User: The target is a DUF2019 domain-containing protein from Eubacteriales: MSDINAIILEFVDASINNGIAQENGNSNQANKFYRVIQKKIKWLNEHGEICNPIFLKLLHHENDYVRYYTACALLHAKNNDALDTLLALTEKKGLVGFSSKMTIKEYKEGNI

The starting minibinder is: MALENIRDRIYREARSISNLDEQEEFLEEALEDADKYQEEYRESGSPGAPPVVEFLEEIKIVLSEMLADVRAKKRQ

A model of the two together, with the target as the first chain:
């Protein structure tokens, strides 16, 4: 398995588990997986792989949190779908919808 | 974005808005959203719902206090 494929699989796994932890109110576990998510995004950026086609396809992943974190990572890339993905997520129940609304506001205000 | 950061994100975003009418609107919408999500968790029956409901209650308290401060500044 190439380094890029392992990074993307770990990002997906961490995103799913972060979502489970958040929805169960398990803040310690949510923070653990969030740190893994951020480390993988950092790796993708540092290695010029943030627009890798396998990563871009995650904007259409079945899991809401995978779509959320993928969209966040791509907000400043020249990717037309990232903001649209967040907009669609705002209609979702739960914390992912709340987080998506906040992320859109932060982005529009220039705070991210 | 981690769960623990949601309160800090709300506070930071609200403080970045200089126009008091816009700040009030942001706080009103955030409070409505927090209440809506809290109700959804209460109705879910999930074993993890009680801590999430309590967290959202803390958020609503902070938002209500910020909203009251903004309204006082507008001198209504």
């Amino acid at each position: 398995m190439s380094d890029i494929n392992a990074i993307i699989l770990e990002f997906v796994d961490a995103s799913i588990n972060n979502g489970i932890a958040q929805e169960n109110g398990n803040s310690n576990q949510a923070n653990k997986f969030y740190r893994v998510i951020q480390k993988k995004i950092k790796w993708l950026n540092e290695h010029g792989e943030i627009c890798n086609p396998i990563f871009l396809k995650l904007l259409h992943h079945e899991n809401d949190y995978v779509r959320y974190y993928t969209a966040c990572a791509l907000l400043h890339a020249k990717n037309n779908d990232a903001l649209d993905t967040l907009l669609a997520l705002t209609e979702k129940k739960g914390l992912v919808g709340f987080s998506s609304k906040m992320t859109i506001k932060e982005y529009k205000e220039g705070n991210i | 974005m981690a769960l623990e950061n949601i309160r800090d994100r709300i506070y930071r975003e609200a403080r970045s808005i200089s126009n008091l009418d816009e700040q009030e609107e942001f706080l009103e919408e955030a409070l409505e959203d927090a209440d809506k999500y809290q109700e959804e968790y209460r109705e879910s029956g999930s074993p993890g719902a009680p801590p999430v409901v309590e967290f959202l209650e803390e958020i609503k308290i902070v938002l209500s206090e910020m909203l009251a401060d903004v309204r006082a500044k507008k001198r209504q």

What is the site like?

Model: It is mostly helical, with hydrophobic Leu95, Phe98 and Met102 near charged Lys101, Lys105, Glu106 and Glu109. The starting binder has no reliable placement there. All structures and outcomes here are computed predictions, untested by experiment.

User: Each trial makes replacements in the template, the best binder so far. What about asparagine 5 to glutamine and glutamate 13 to valine?

Model: The pair ranks higher and becomes the template. The binder now docks, with Gln5 against target Tyr34 and Val13 against target Lys105 and Glu106. Removing an acid near Glu106 may relieve repulsion.

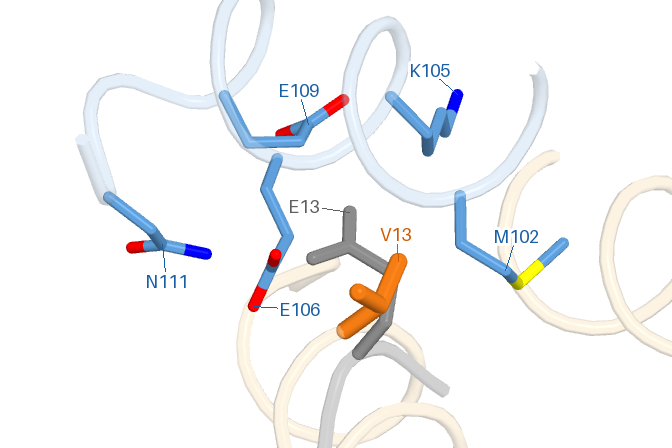
Glutamate 13 to valine near target Lys105 and Glu106, with the old side chain gray, the new orange and the target blue. In every panel, a dashed line is a polar contact in that particular model; the text follows the consensus of the predictions, so the two can differ.

User: Arginine 9 to tyrosine, with tyrosine 37 to lysine?

Model: This is expected to hurt, so the template stays. No dependable pose remains. Arg9 has a salt bridge to target Glu106 and hydrogen bonds to Tyr68, Ser99 and Thr103, which a rigid ring probably cannot reproduce.

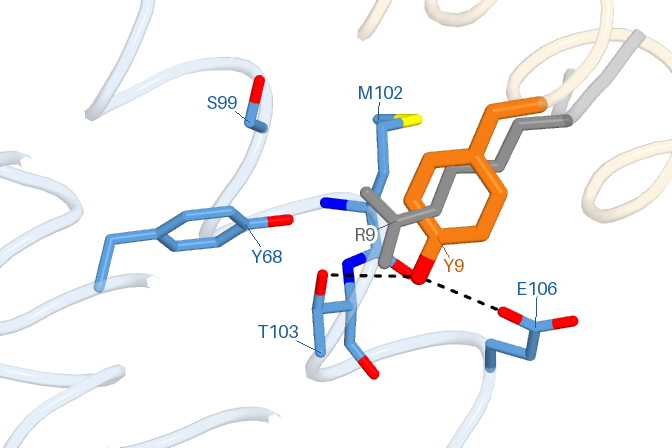
Arginine 9 to tyrosine near target Tyr68, Thr103 and Glu106.

User: Serine 16 to alanine and tyrosine 37 to aspartate?

Model: The variant ranks lower and is dropped. Its placement is uncertain. Alanine lacks the hydroxyl that bonds to target Asn111, and aspartate lacks the ring that covers target Gly94 and Phe98; either could matter.

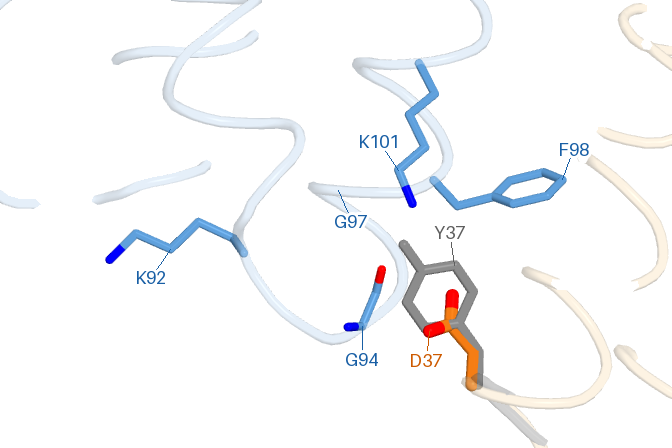
Tyrosine 37 to aspartate near target Gly94 and Phe98.

User: Glutamate 22 to arginine, alanine 30 to valine and leucine 56 to phenylalanine?

Model: These are expected to help greatly, and all are kept. Arg22 gains a salt bridge to target Glu109. Where alanine grazes target Phe98, Val30 meets Phe98, Met102 and Lys105. Phe56 newly reaches target Gly94, Leu95 and Phe98. Both charge pairing and fuller hydrophobic burial plausibly contribute.

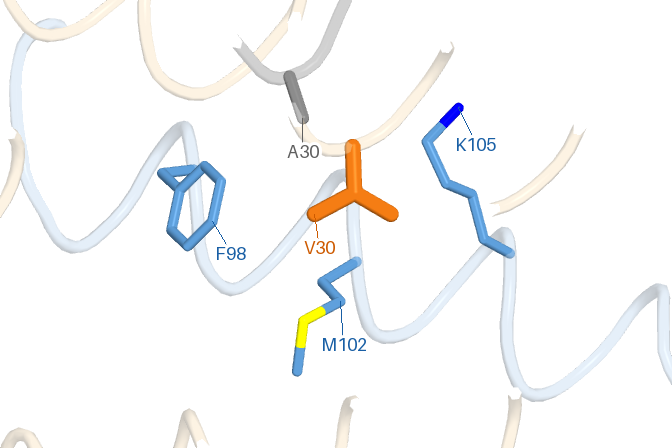
Alanine 30 to valine near target Phe98, Met102 and Lys105.

User: Glutamate 29 to tryptophan, alanine 34 to isoleucine and glycine 48 to asparagine?

Model: They rank far lower and are discarded. Trp29 trades a salt bridge with target Lys105 for packing, and Ile34 may crowd target Phe98, which alanine already touches. Asn48's new hydrogen bond to target Asn24 apparently cannot compensate.

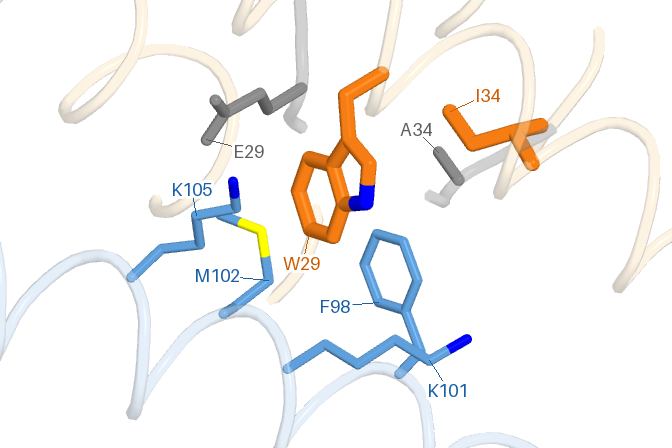
Glutamate 29 to tryptophan and alanine 34 to isoleucine near target Phe98 and Lys105.

User: Arginine 9 to lysine, valine 52 to methionine and phenylalanine 56 to glutamine?

Model: The set is expected to hurt badly, leaving the template unchanged. Lys9 keeps the salt bridge to target Glu106 but loses Met102 and Thr103. Met52 loses target Glu23, and polar Gln56 only brushes target Leu95 and Phe98, probably leaving them poorly covered.

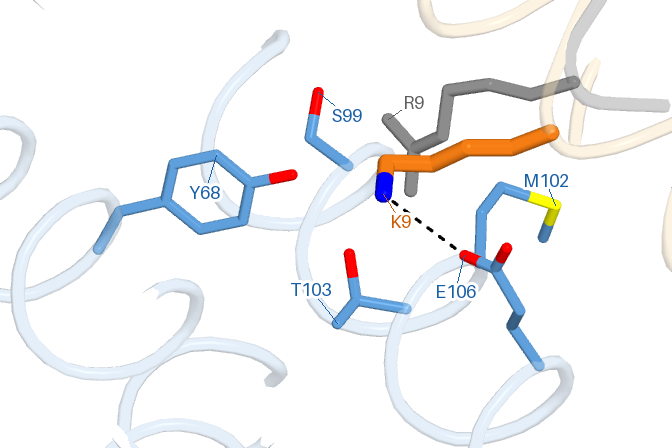
Arginine 9 to lysine near target Met102, Thr103 and Glu106.

User: Arginine 9 to glutamine, with tyrosine 37 to lysine?

Model: This ranks higher and becomes the template. Gln9's amide, both donor and acceptor, bonds to target Tyr68, Thr103, Glu106 and the Ser99 backbone, so a positive charge seems unnecessary. Lys37 gives up ring packing but bonds to the target's Gly94 backbone. Its acceptance here points to Tyr9 as the earlier problem, although the template differs.

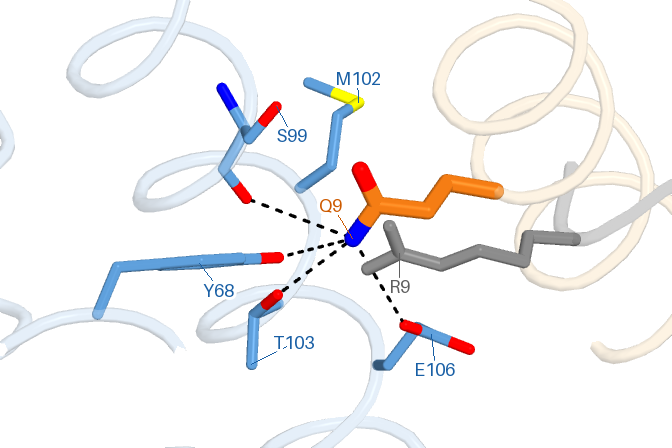
Arginine 9 to glutamine near target Tyr68, Ser99, Thr103 and Glu106.

User: Glutamate 4 to serine, valine 13 to methionine and valine 30 to lysine?

Model: The result ranks much lower and is dropped. It no longer docks convincingly. Lys30 may put a charge against target Met102, and Met13 may be too long for valine's spot by target Glu106. Glu4 has little contact to lose.

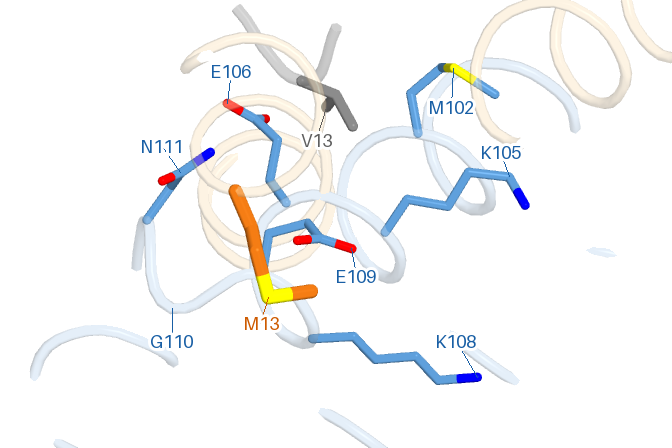
Valine 13 to methionine, overlaid on the earlier pose, near target Lys105 and Glu106.

User: Glutamine 23 to arginine, phenylalanine 55 to alanine and alanine 68 to isoleucine?

Model: All three are carried forward, as together they are expected to help. Ala55 rests on target Leu95, where phenylalanine makes no lasting contact, so a smaller side chain may allow closer approach. Arg23 and Ile68 stay off the target.

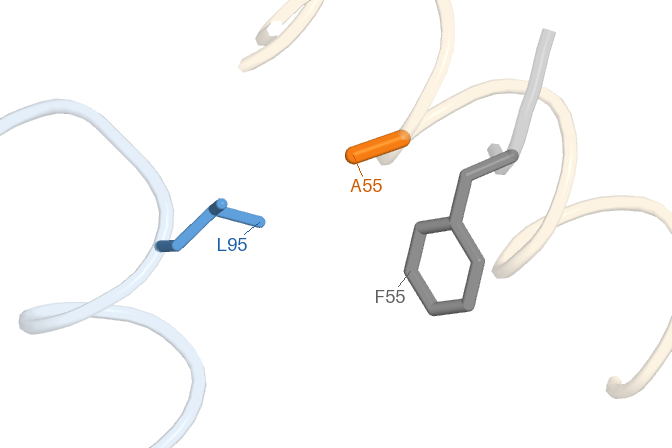
Phenylalanine 55 to alanine near target Leu95.

User: Alanine 2 to leucine, glutamate 40 to aspartate and alanine 55 to aspartate?

Model: The ranking falls sharply, so the template stands. Asp55 bonds to target Ser27 instead of touching Leu95, whose nonpolar surface probably disfavors an acid. Leu2 keeps its backbone bond to target Asn31, while Asp40 loses a faint contact with target Lys93.

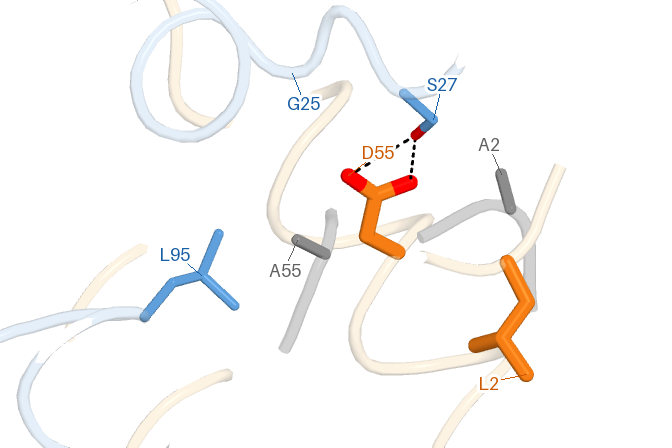
Alanine 2 to leucine and alanine 55 to aspartate near target Ser27 and Leu95.

User: Glutamine 5 to glutamate, valine 13 to isoleucine and glutamate 29 to methionine?

Model: These are expected to hurt considerably and are set aside. Glu5 and Ile13 retain their predecessors' packing, and Met29 loses only a glancing contact with target Lys101. The binder's N-terminus loses its hold on target Ser27 and Asn31, but the cause is unclear.

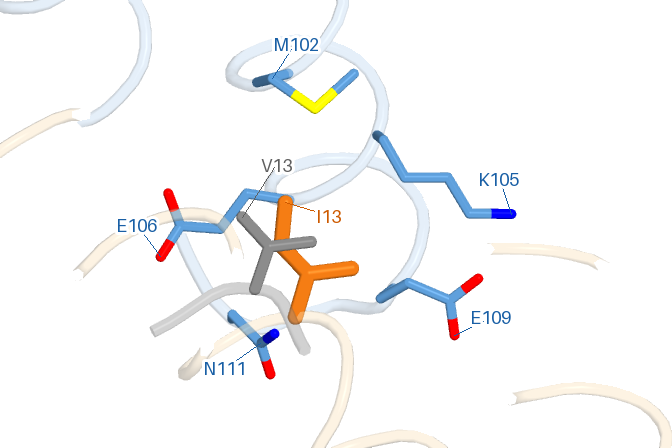
Valine 13 to isoleucine near target Met102, Lys105 and Glu106.

User: Arginine 12 to tyrosine and proline 51 to leucine?

Model: The pair ranks lower and is not kept. Tyr12 still touches target Glu106 but cannot form arginine's salt bridge, a plausible cost. Leu51 shifts from target Asn24 to Gly25.

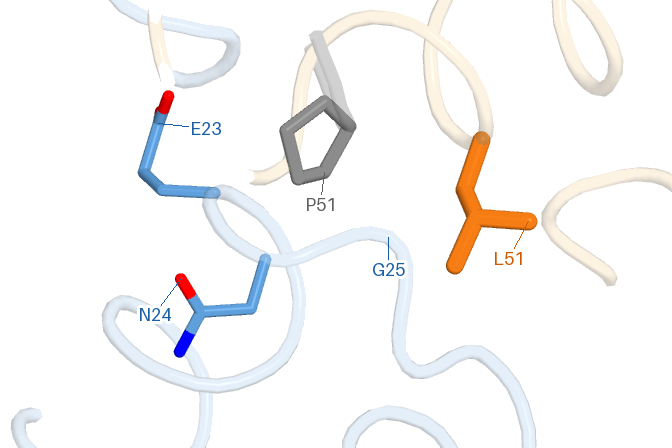
Proline 51 to leucine near target Asn24 and Gly25.

User: Glutamate 29 to aspartate and proline 51 to histidine?

Model: The ranking is about level, and the template stays. Asp29 pairs with target Lys101 and Lys105, and His51 touches both target Asn24 and Gly25. Gln9's lost bonds to target Tyr68 and Ser99 may offset these gains.

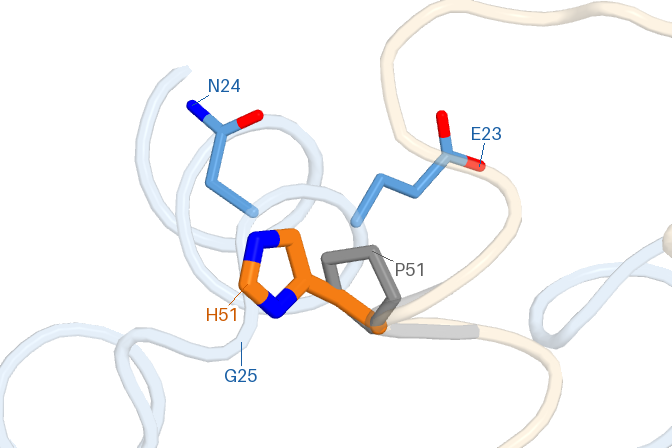
Proline 51 to histidine near target Asn24 and Gly25.

User: Valine 13 to lysine and phenylalanine 26 to glutamate?

Model: This ranks far lower and is dropped. Lys13 gains a salt bridge to target Glu109, but both positions stop packing against target Met102. Glu26 also sits near target Glu109, probably repelling it.

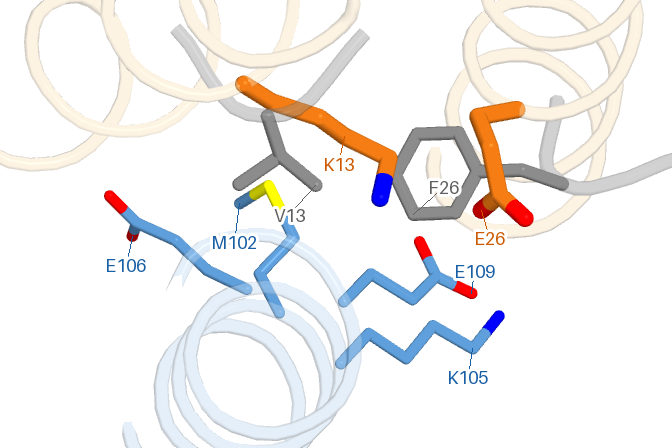
Valine 13 to lysine and phenylalanine 26 to glutamate near target Met102 and Glu109.

User: Leucine 3 to threonine, phenylalanine 56 to isoleucine and isoleucine 59 to tryptophan?

Model: They are expected to hurt substantially, so none is retained. Thr3 loosens the contact with target Ser27, and Ile56 loses target Gly94 and Phe98, merely skimming Leu95. Trp59 reaches both target Leu95 and Phe98, but seemingly cannot stand in for the missing ring.

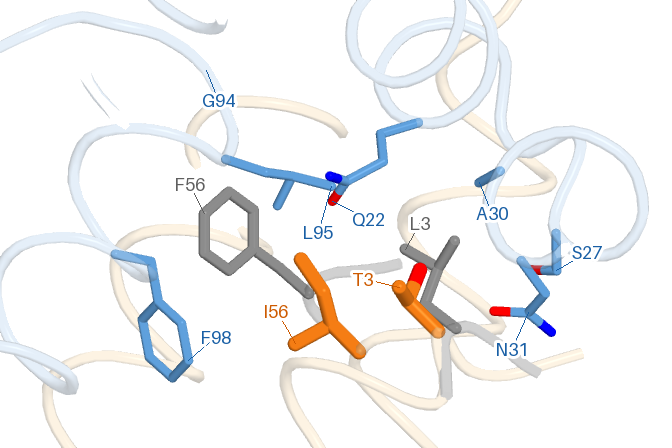
Leucine 3 to threonine and phenylalanine 56 to isoleucine near target Ser27, Leu95 and Phe98.

User: Arginine 42 to isoleucine and leucine 63 to valine?

Model: This pair ranks higher and is adopted. Neither position steadily touches the target, before or after, so any effect is presumably indirect. Elsewhere, Gln5 gains hydrogen bonds to target Asn18 and Tyr69.

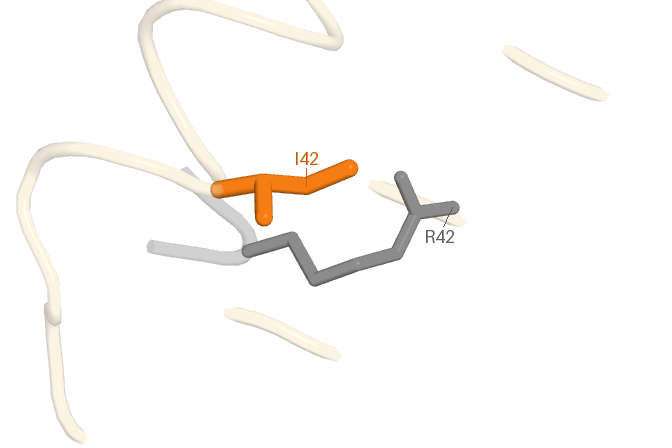
Arginine 42 to isoleucine, with no target residue close enough to draw.

User: Which design is best overall?

Model: That latest template, which ranks far above the start and has a confidently predicted interface: MALEQIRDQIYRVARSISNLDRREEFLEEVLEDADKKQEEYIESGSPGAPPVVEAFEEIKIVVSEMLIDVRAKKRQ

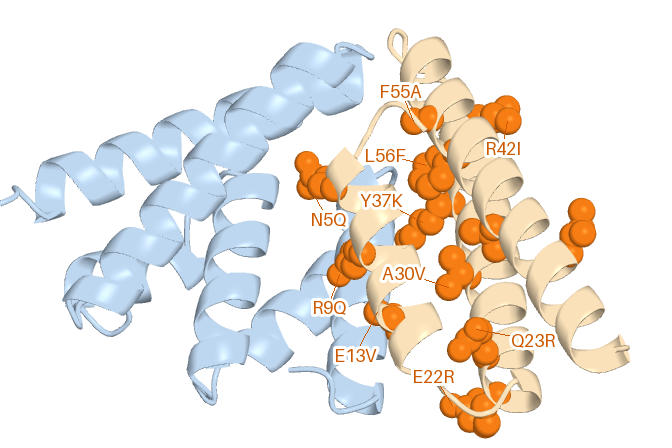
The final complex, target pale blue and binder pale orange, with side chains that differ from the start as orange spheres.

User: What does this target want from a binder?

Model: The predictions favor hydrophobic cover over target Leu95, Phe98 and Met102, supplied by binder Phe26, Val30, Phe56 and Ile59, with small alanines at 34 and 55 and compact Val13 nearby.

Around that core they favor binder amides and complementary charges: Gln5 for target Asn18 and Tyr69, Gln9 for Thr103 and Glu106, Arg12 for Glu106, Arg22 for Glu109, and acids at 29 and 33 for Lys101 and Lys105.

They disfavor charges at binder positions 13, 26, 30 and 55, tyrosine at 9 and losing the ring at 56. Because replacements come in groups, each single-position preference remains an inference.